Biochemist: The target is a universal stress protein from Planctomycetales: MGLIQKVLVPTDFSTNADKALEFAMTLAASCQASLHLLYVDDDPLLNSPTTSEDFRAKFEDRMASTLASLLDDEHRRSLRTEYAVARGDAAMEIVDYAAEHEIDLIVVGTKGRSSIADILLGSVANKVVHKAKCPVVTVRP

The starting binder is a nanobody, numbered sequentially like the target: EVQLVESGGGVVQPGGSLRLSCVASRIDLRLKFTAWYRQTPGNQRDWLATIMDDGSKAYADSVKGRFTVSRDNAKNTVYLQMNSLRPEDTALYYCRDFELAYWGQGTLVTVSS

Predicted starting complex, target first:
């Protein structure tokens, strides 16, 4: 059984994403694995040709800081954590990140924003499960 | 759950002005990166302006000089002041905070003579 060394948890800052993060932090601690937090801006803002590079850099820096704030001080000190911000299609950016960084496990929430009672997987999670080359854990709320 | 609600749309003549408001529907909102978009039928949403919590602002070239984004922290509100409106500005206008993964219903702006 290979040891999990790198865990990716994409987040959209929803409560479902928070549950996935909680699971991923516990798992990474248990496996002594690094934790990668990823936010994907899938809106046209960062992809618009009219958005200045200065603003994009500020936005990415602030989003990385917001990602870092999701961990409490204990986990921040005890886990090796990487923070990343990407632009584009959320599912594809998650899959590409996982391949590029040799992620061993992706942990996603089943839905981004809550309100869907009986739907098993939201569209991003479904695409990630379908396309990822590594195991994917889906976390229910 | 926190949602942003747009208001202030209406009908205005070319050259006129409107101010749109983006207000949290819940009290415990911390607006960090609020952006304004607009959408015409059959097209994707076009980014217009963004304001960050430190007051930094960015504008699309199509509205620079005519539109101004601002924030009133006491009212938990972000504004879009639209001046020198043109018929091409007719659209459904949305605000979004990038920490909230939700689009509201928008507020309609119609510029016609």
């Amino acid at each position: 059984m290979g040891l999990i060394q790198k865990v990716l948890v994409p987040t959209d800052f929803s409560t479902n994403a928070d549950k996935a993060l909680e699971f991923a932090m516990t798992l990474a601690a248990s496996c002594q694995a690094s934790l990668h937090l990823l936010y994907v801006d899938d809106d046209p803002l960062l992809n618009s040709p009219t958005t200045s590079e200065d603003f994009r850099a500020k936005f990415e820096d602030r989003m990385a800081s917001t990602l870092a704030s999701l961990l409490d001080d204990e986990h921040r000190r005890s886990l090796r954590t990487e923070y990343a911000v990407a632009r584009g299609d959320a599912a594809m950016e998650i899959v590409d990140y996982a391949a590029e960084h040799e992620i061993d496990l992706i942990v996603v929430g089943t839905k981004g924003r809550s309100s869907i009672a009986d739907i098993l997987l939201g569209s991003v999670a479904n695409k990630v499960v379908h396309k990822a080359k590594c195991p994917v854990v889906t976390v229910r709320p | 759950e926190v949602q942003l609600v747009e208001s202030g749309g209406g009908v205005v003549q070319p050259g006129g002005s409107l101010r749109l408001s983006c207000v949290a529907s819940r009290i415990d909102l911390r607006l960090k990166f609020t952006a304004w978009y607009r959408q015409t039928p059959g097209n994707q949403r076009d980014w217009l302006a963004t304001i960050m919590d430190d007051g930094s602002k960015a504008y699309a070239d199509s509205v620079k000089g005519r539109f101004t984004v601002s924030r009133d922290n006491a009212k938990n509100t972000v504004y879009l002041q639209m001046n020198s409106l043109r018929p091409e500005d007719t659209a459904l206008y949305y605000c979004r905070d990038f920490e909230l993964a939700y689009w509201g219903q928008g507020t309609l702006v119609t510029v016609s003579s």

Where does it sit?

Structural biologist: Mainly against the target helix carrying Phe55, Lys58, Phe59, Arg62, Met63 and Thr66, a mix of hydrophobic and polar side chains. All structures and binding effects here are computed, not measured.

Biochemist: Take the mutant S56Y/E99D/L100R/A101N.

Structural biologist: In CDR2, Ser56 hydrogen-bonds to target Lys58. In CDR3, Glu99 hydrogen-bonds to target Thr66, Leu100 has no steady partner, and Ala101 rests on target Arg113. The mutant is expected to enhance affinity greatly and becomes the incumbent. The pose shifts: Tyr56 lies against the target's Phe55 and Lys58 and hydrogen-bonds to its Asp54. Asp99 adds a salt bridge to target Arg62, Arg100 forms one with target Asp18, and Arg100 and Asn101 bond to the target backbone at Phe13 and Asp12, respectively. Better charge pairing and packing probably both contribute.

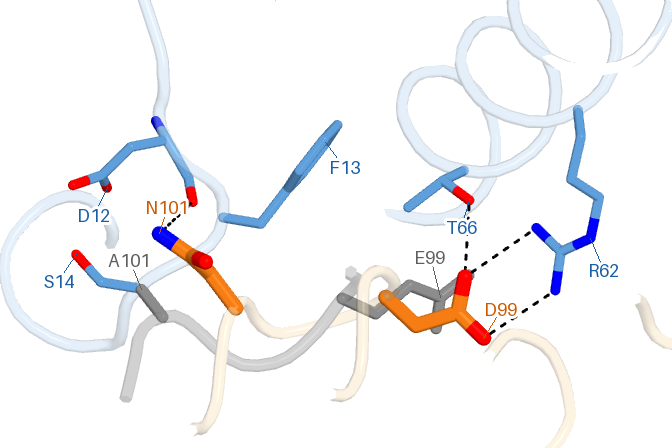
A101N and E99D near target Asp12, Phe13, Arg62 and Thr66, with old side chains gray, new ones orange and target residues blue. In every panel, a dashed line is a polar contact in that particular model; a bond that most other predictions lack is treated as absent in the text.

Biochemist: What about K32R/D54S?

Structural biologist: Lys32 in CDR1 grazes target Arg62, and the binder's Asp54 in CDR2 pairs with target Lys58. This is expected to enhance affinity, so both replacements are kept. Arg32 still only grazes, and Ser54 has no steady partner. Elsewhere, binder Asp46, Met52 and Asp61 gain contacts with target Leu45, Arg62 and Thr50, respectively, while binder Arg96 loses its salt bridge. The replaced residues' own contacts don't explain the gain.

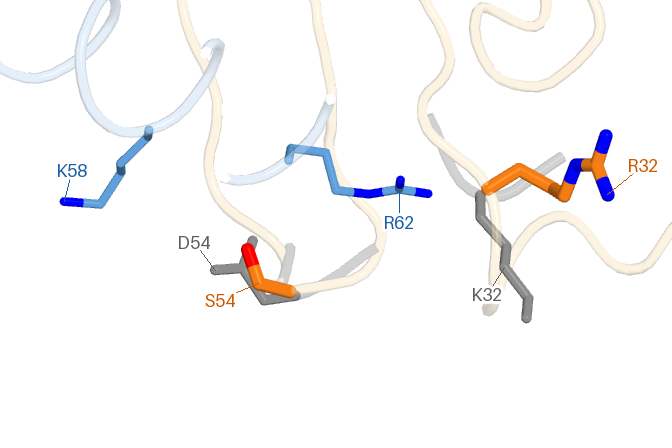
K32R and D54S with target Lys58 and Arg62.

Biochemist: And M52L/Y56S/F98I/D99Q?

Structural biologist: Met52 and Tyr56 cover target Phe55 and Lys58, Phe98 contacts target Leu46, Phe59 and Met63, and Asp99 holds target Arg62 and Thr66. Together, the replacements are expected to reduce affinity sharply. Leu52 loses target Lys58 and Arg62, Ser56 hardly reaches the helix, Ile98 retains only target Phe59, and Gln99 forms no salt bridge. Thinner packing and the missing charge are plausible causes.

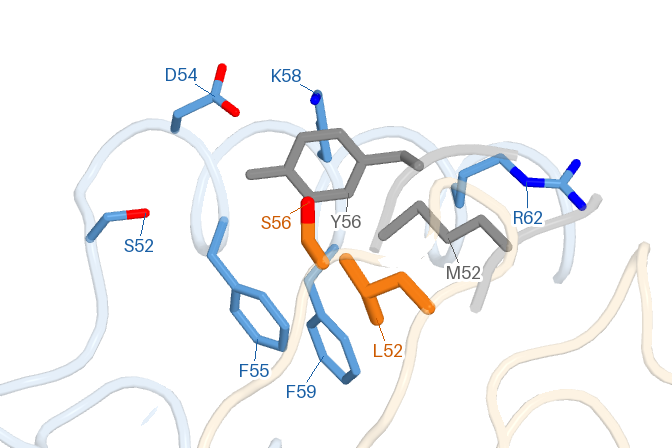
M52L and Y56S with target Asp54, Phe55, Lys58, Phe59 and Arg62.

Biochemist: How does M52F/R100W fare?

Structural biologist: Met52 lies across target Phe55, Lys58, Phe59 and Arg62, and Arg100 pairs with target Asp18. The mutant is expected to reduce affinity severely, and no reliable pose emerges. A rigid ring may fit worse than flexible methionine, and tryptophan cannot form the salt bridge; either could be responsible.

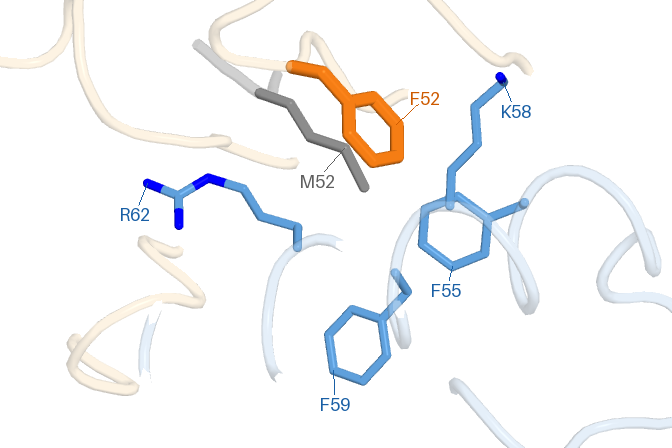
M52F with target Phe55, Lys58, Phe59 and Arg62.

Biochemist: What about D99E alone?

Structural biologist: Asp99 bridges to target Arg62 while hydrogen-bonding to and resting on target Thr66. Adding a methylene is expected to reduce affinity greatly. Glu99 keeps the salt bridge but loses Thr66, and binder Asp46, Trp47 and Met52 shed contacts. The starting glutamate had Thr66 without the bridge, so aspartate's length seems suited to holding both.

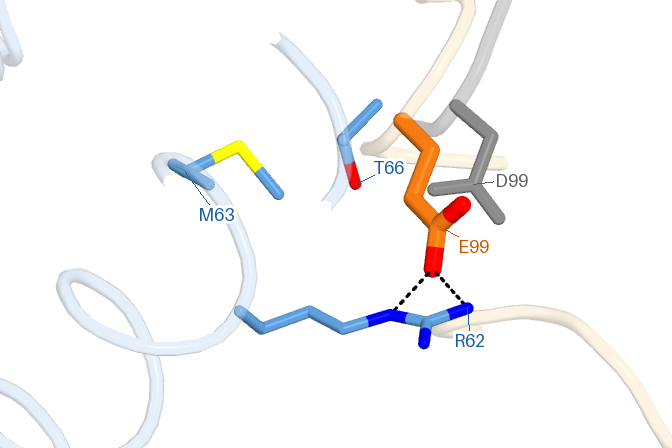
D99E with target Arg62, Met63 and Thr66.

Biochemist: Consider L31Y/F33L/D53R/F98S.

Structural biologist: Leu31's backbone and Asp53's carboxylate both engage target Arg62, while Phe33 and Phe98 press on target Phe59 and Met63. This set is expected to reduce affinity drastically, leaving the pose uncertain. Arg53 would bring like charges together, and Ser98 gives up a hydrophobic ring, but individual blame cannot be assigned.

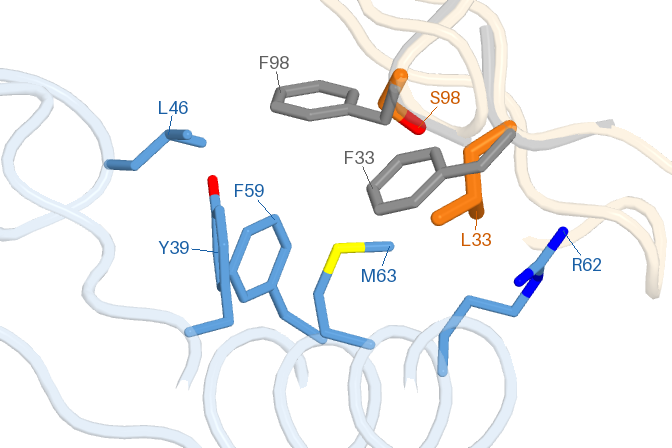
F98S and F33L with target Leu46, Phe59, Arg62 and Met63.

Biochemist: And L31E/Y56E/R96Y/D99Y?

Structural biologist: Leu31 and Asp99 hold target Arg62, Tyr56 engages target Asp54, Phe55 and Lys58, and Arg96 brushes target Tyr39. The combination is expected to reduce affinity heavily. With no trustworthy pose, I can only suspect the missing ring at 56 and the missing charge at 99.

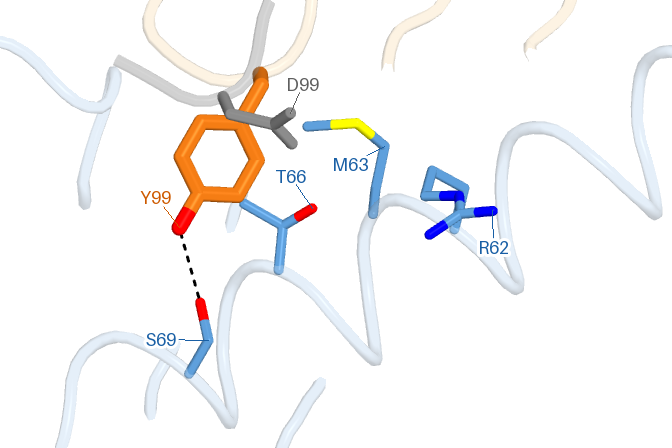
D99Y with target Arg62, Met63 and Thr66.

Biochemist: What does R32M/D53P do?

Structural biologist: Arg32 only skims target Arg62, whereas Asp53 forms a salt bridge with it. The pair is expected to reduce affinity greatly, and the binder cannot be placed with confidence. Proline removes the charge and may distort CDR2, though Met32 could contribute too.

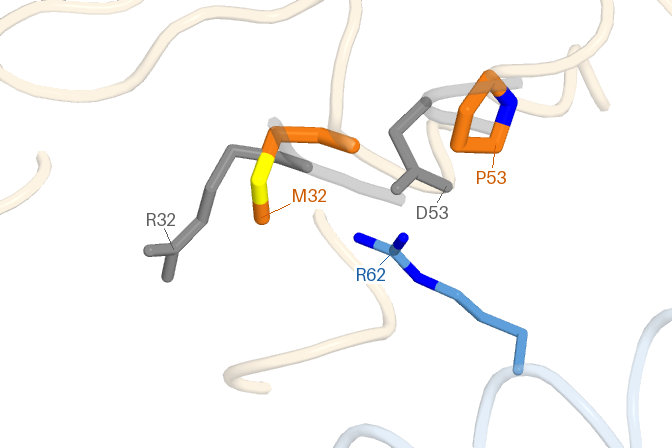
D53P and R32M with target Arg62.

Biochemist: How about Y56K?

Structural biologist: Tyr56 hydrogen-bonds to target Asp54 and the Phe55 backbone, and leans on target Phe55 and Lys58. Lysine here is expected to reduce affinity sharply. It forms a salt bridge with target Asp54 and still touches Phe55, but brings positive charge close to target Lys58, and packing thins elsewhere. A neutral ring probably suits this spot between opposite charges better.

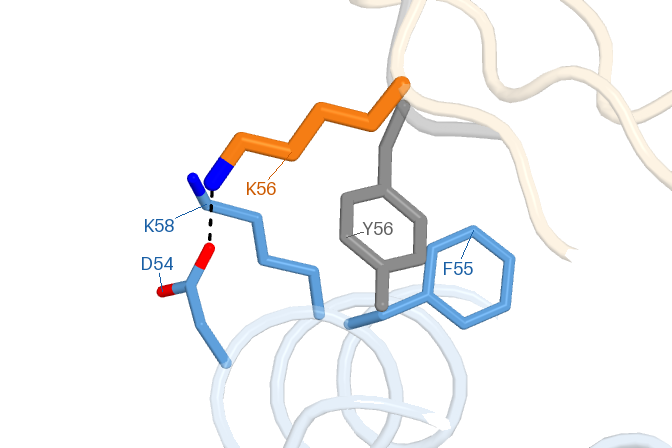
Y56K with target Asp54, Phe55 and Lys58.

Biochemist: And F33V?

Structural biologist: Phe33, in CDR1, sits against target Phe59, Arg62 and Met63. Valine is expected to enhance affinity, and this mutant becomes the incumbent. It touches the same residues, so the contacts offer no explanation. Perhaps the compact side chain fits with less crowding.

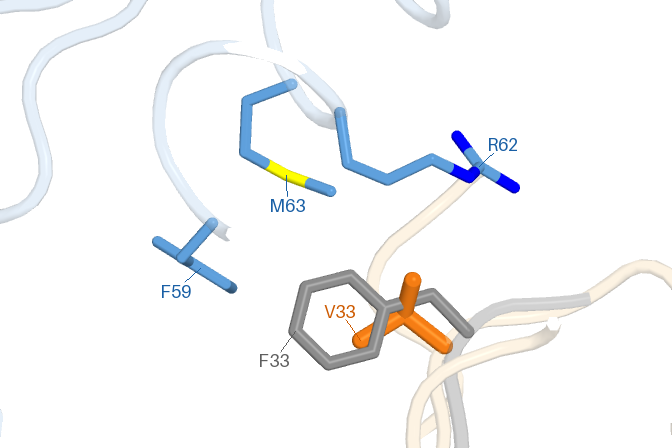
F33V with target Phe59, Arg62 and Met63.

Biochemist: What happens with Y56R/F98L?

Structural biologist: Tyr56 covers target Asp54, Phe55 and Lys58; Phe98 covers target Leu46, Phe59 and Met63. Replacing both rings is expected to reduce affinity severely, with no dependable pose. Arginine may meet the same repulsion as lysine, and leucine may fill less of the hydrophobic patch.

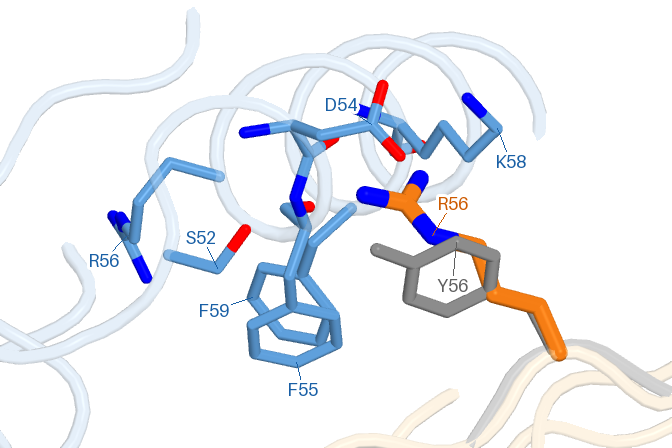
Y56R with target Asp54, Phe55 and Lys58.

Biochemist: And A58M?

Structural biologist: Ala58, in CDR2, touches target Phe55. Methionine is expected to leave affinity about unchanged, so the incumbent stays. It also reaches target Ser52, but binder Tyr37 loses a hydrogen bond to target Asp43, and binder Trp47 loses Phe55. Gains and losses may cancel.

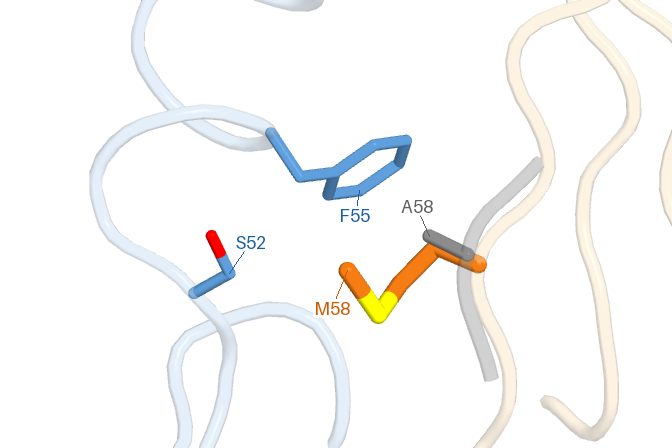
A58M with target Ser52 and Phe55.

Biochemist: Consider D53K/R100F.

Structural biologist: Asp53 pairs with target Arg62; Arg100 holds target Asp18 and the Phe13 backbone. These replacements are expected to reduce affinity greatly, and the pose is unresolved. Neither salt bridge could survive, and Lys53 would probably repel Arg62.

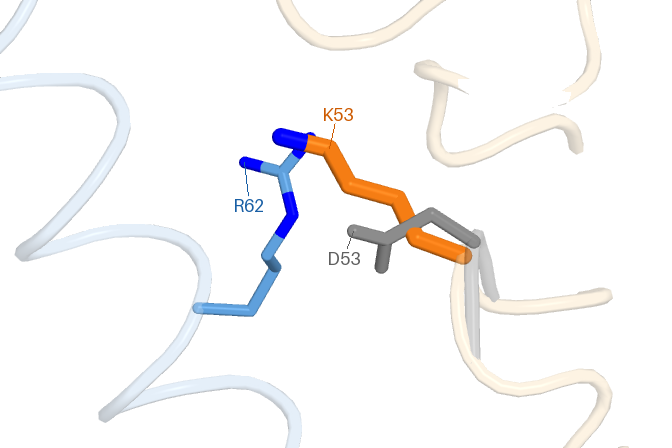
D53K with target Arg62.

Biochemist: What about M52L/D99W/R100G/Y102L?

Structural biologist: Met52 rests on the target helix, Asp99 and Arg100 pair with target Arg62 and Asp18, and Tyr102 in CDR3 just brushes target Thr15. The mutant is expected to reduce affinity drastically and has no credible pose. Stripping both charges from CDR3 is a likely cause, though the leucines may matter.

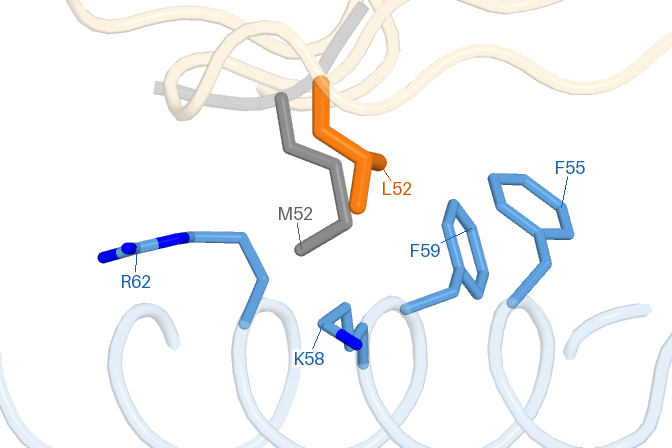
M52L with target Phe55, Lys58, Phe59 and Arg62.

Biochemist: And F98I/D99Q?

Structural biologist: Phe98 spans target Leu46, Phe59 and Met63, beside Asp99 on target Arg62 and Thr66. This pair is expected to reduce affinity sharply. Ile98 touches only Phe59, Gln99 keeps the Thr66 hydrogen bond without the salt bridge, and binder Val33 loses Arg62 and Met63. The ring, the charge or both seem to seat this region.

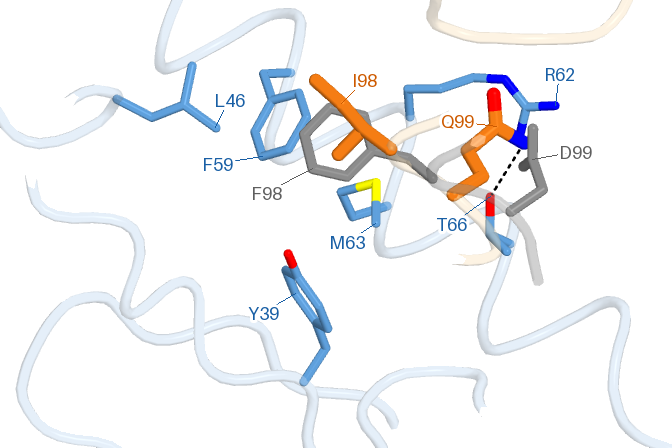
F98I and D99Q with target Leu46, Phe59, Arg62, Met63 and Thr66.

Biochemist: Which design is best overall?

Structural biologist: The one carrying K32R/F33V/D54S/S56Y/E99D/L100R/A101N. Its interface is confidently modelled, and it is expected to enhance affinity greatly over the start: EVQLVESGGGVVQPGGSLRLSCVASRIDLRLRVTAWYRQTPGNQRDWLATIMDSGYKAYADSVKGRFTVSRDNAKNTVYLQMNSLRPEDTALYYCRDFDRNYWGQGTLVTVSS

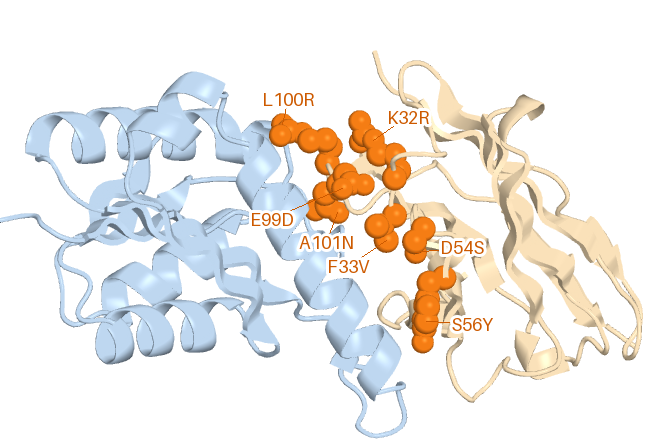
The final complex, target pale blue and binder pale orange, with side chains that differ from the start as orange spheres.

Biochemist: So what does this target want?

Structural biologist: The predictions favor hydrophobic cover with precisely placed charges. On the binder, that means tyrosine at 56 and methionine at 52 over target Phe55 and Lys58, and compact valine at 33 with phenylalanine at 98 over target Phe59 and Met63. Aspartates at 53 and 99 pair with target Arg62, while Arg100 and Asn101 reach target Asp18 and the Asp12–Phe13 backbone.

Single replacements support the choices at 33, 56 and 99, and show no benefit from methionine at 58; the rest is inferred from contacts and combined changes. The predictions argue against positive charge at 53 or 56, giving up the rings at 56 and 98, neutralizing 99 or 100, and lengthening Asp99 even by one carbon.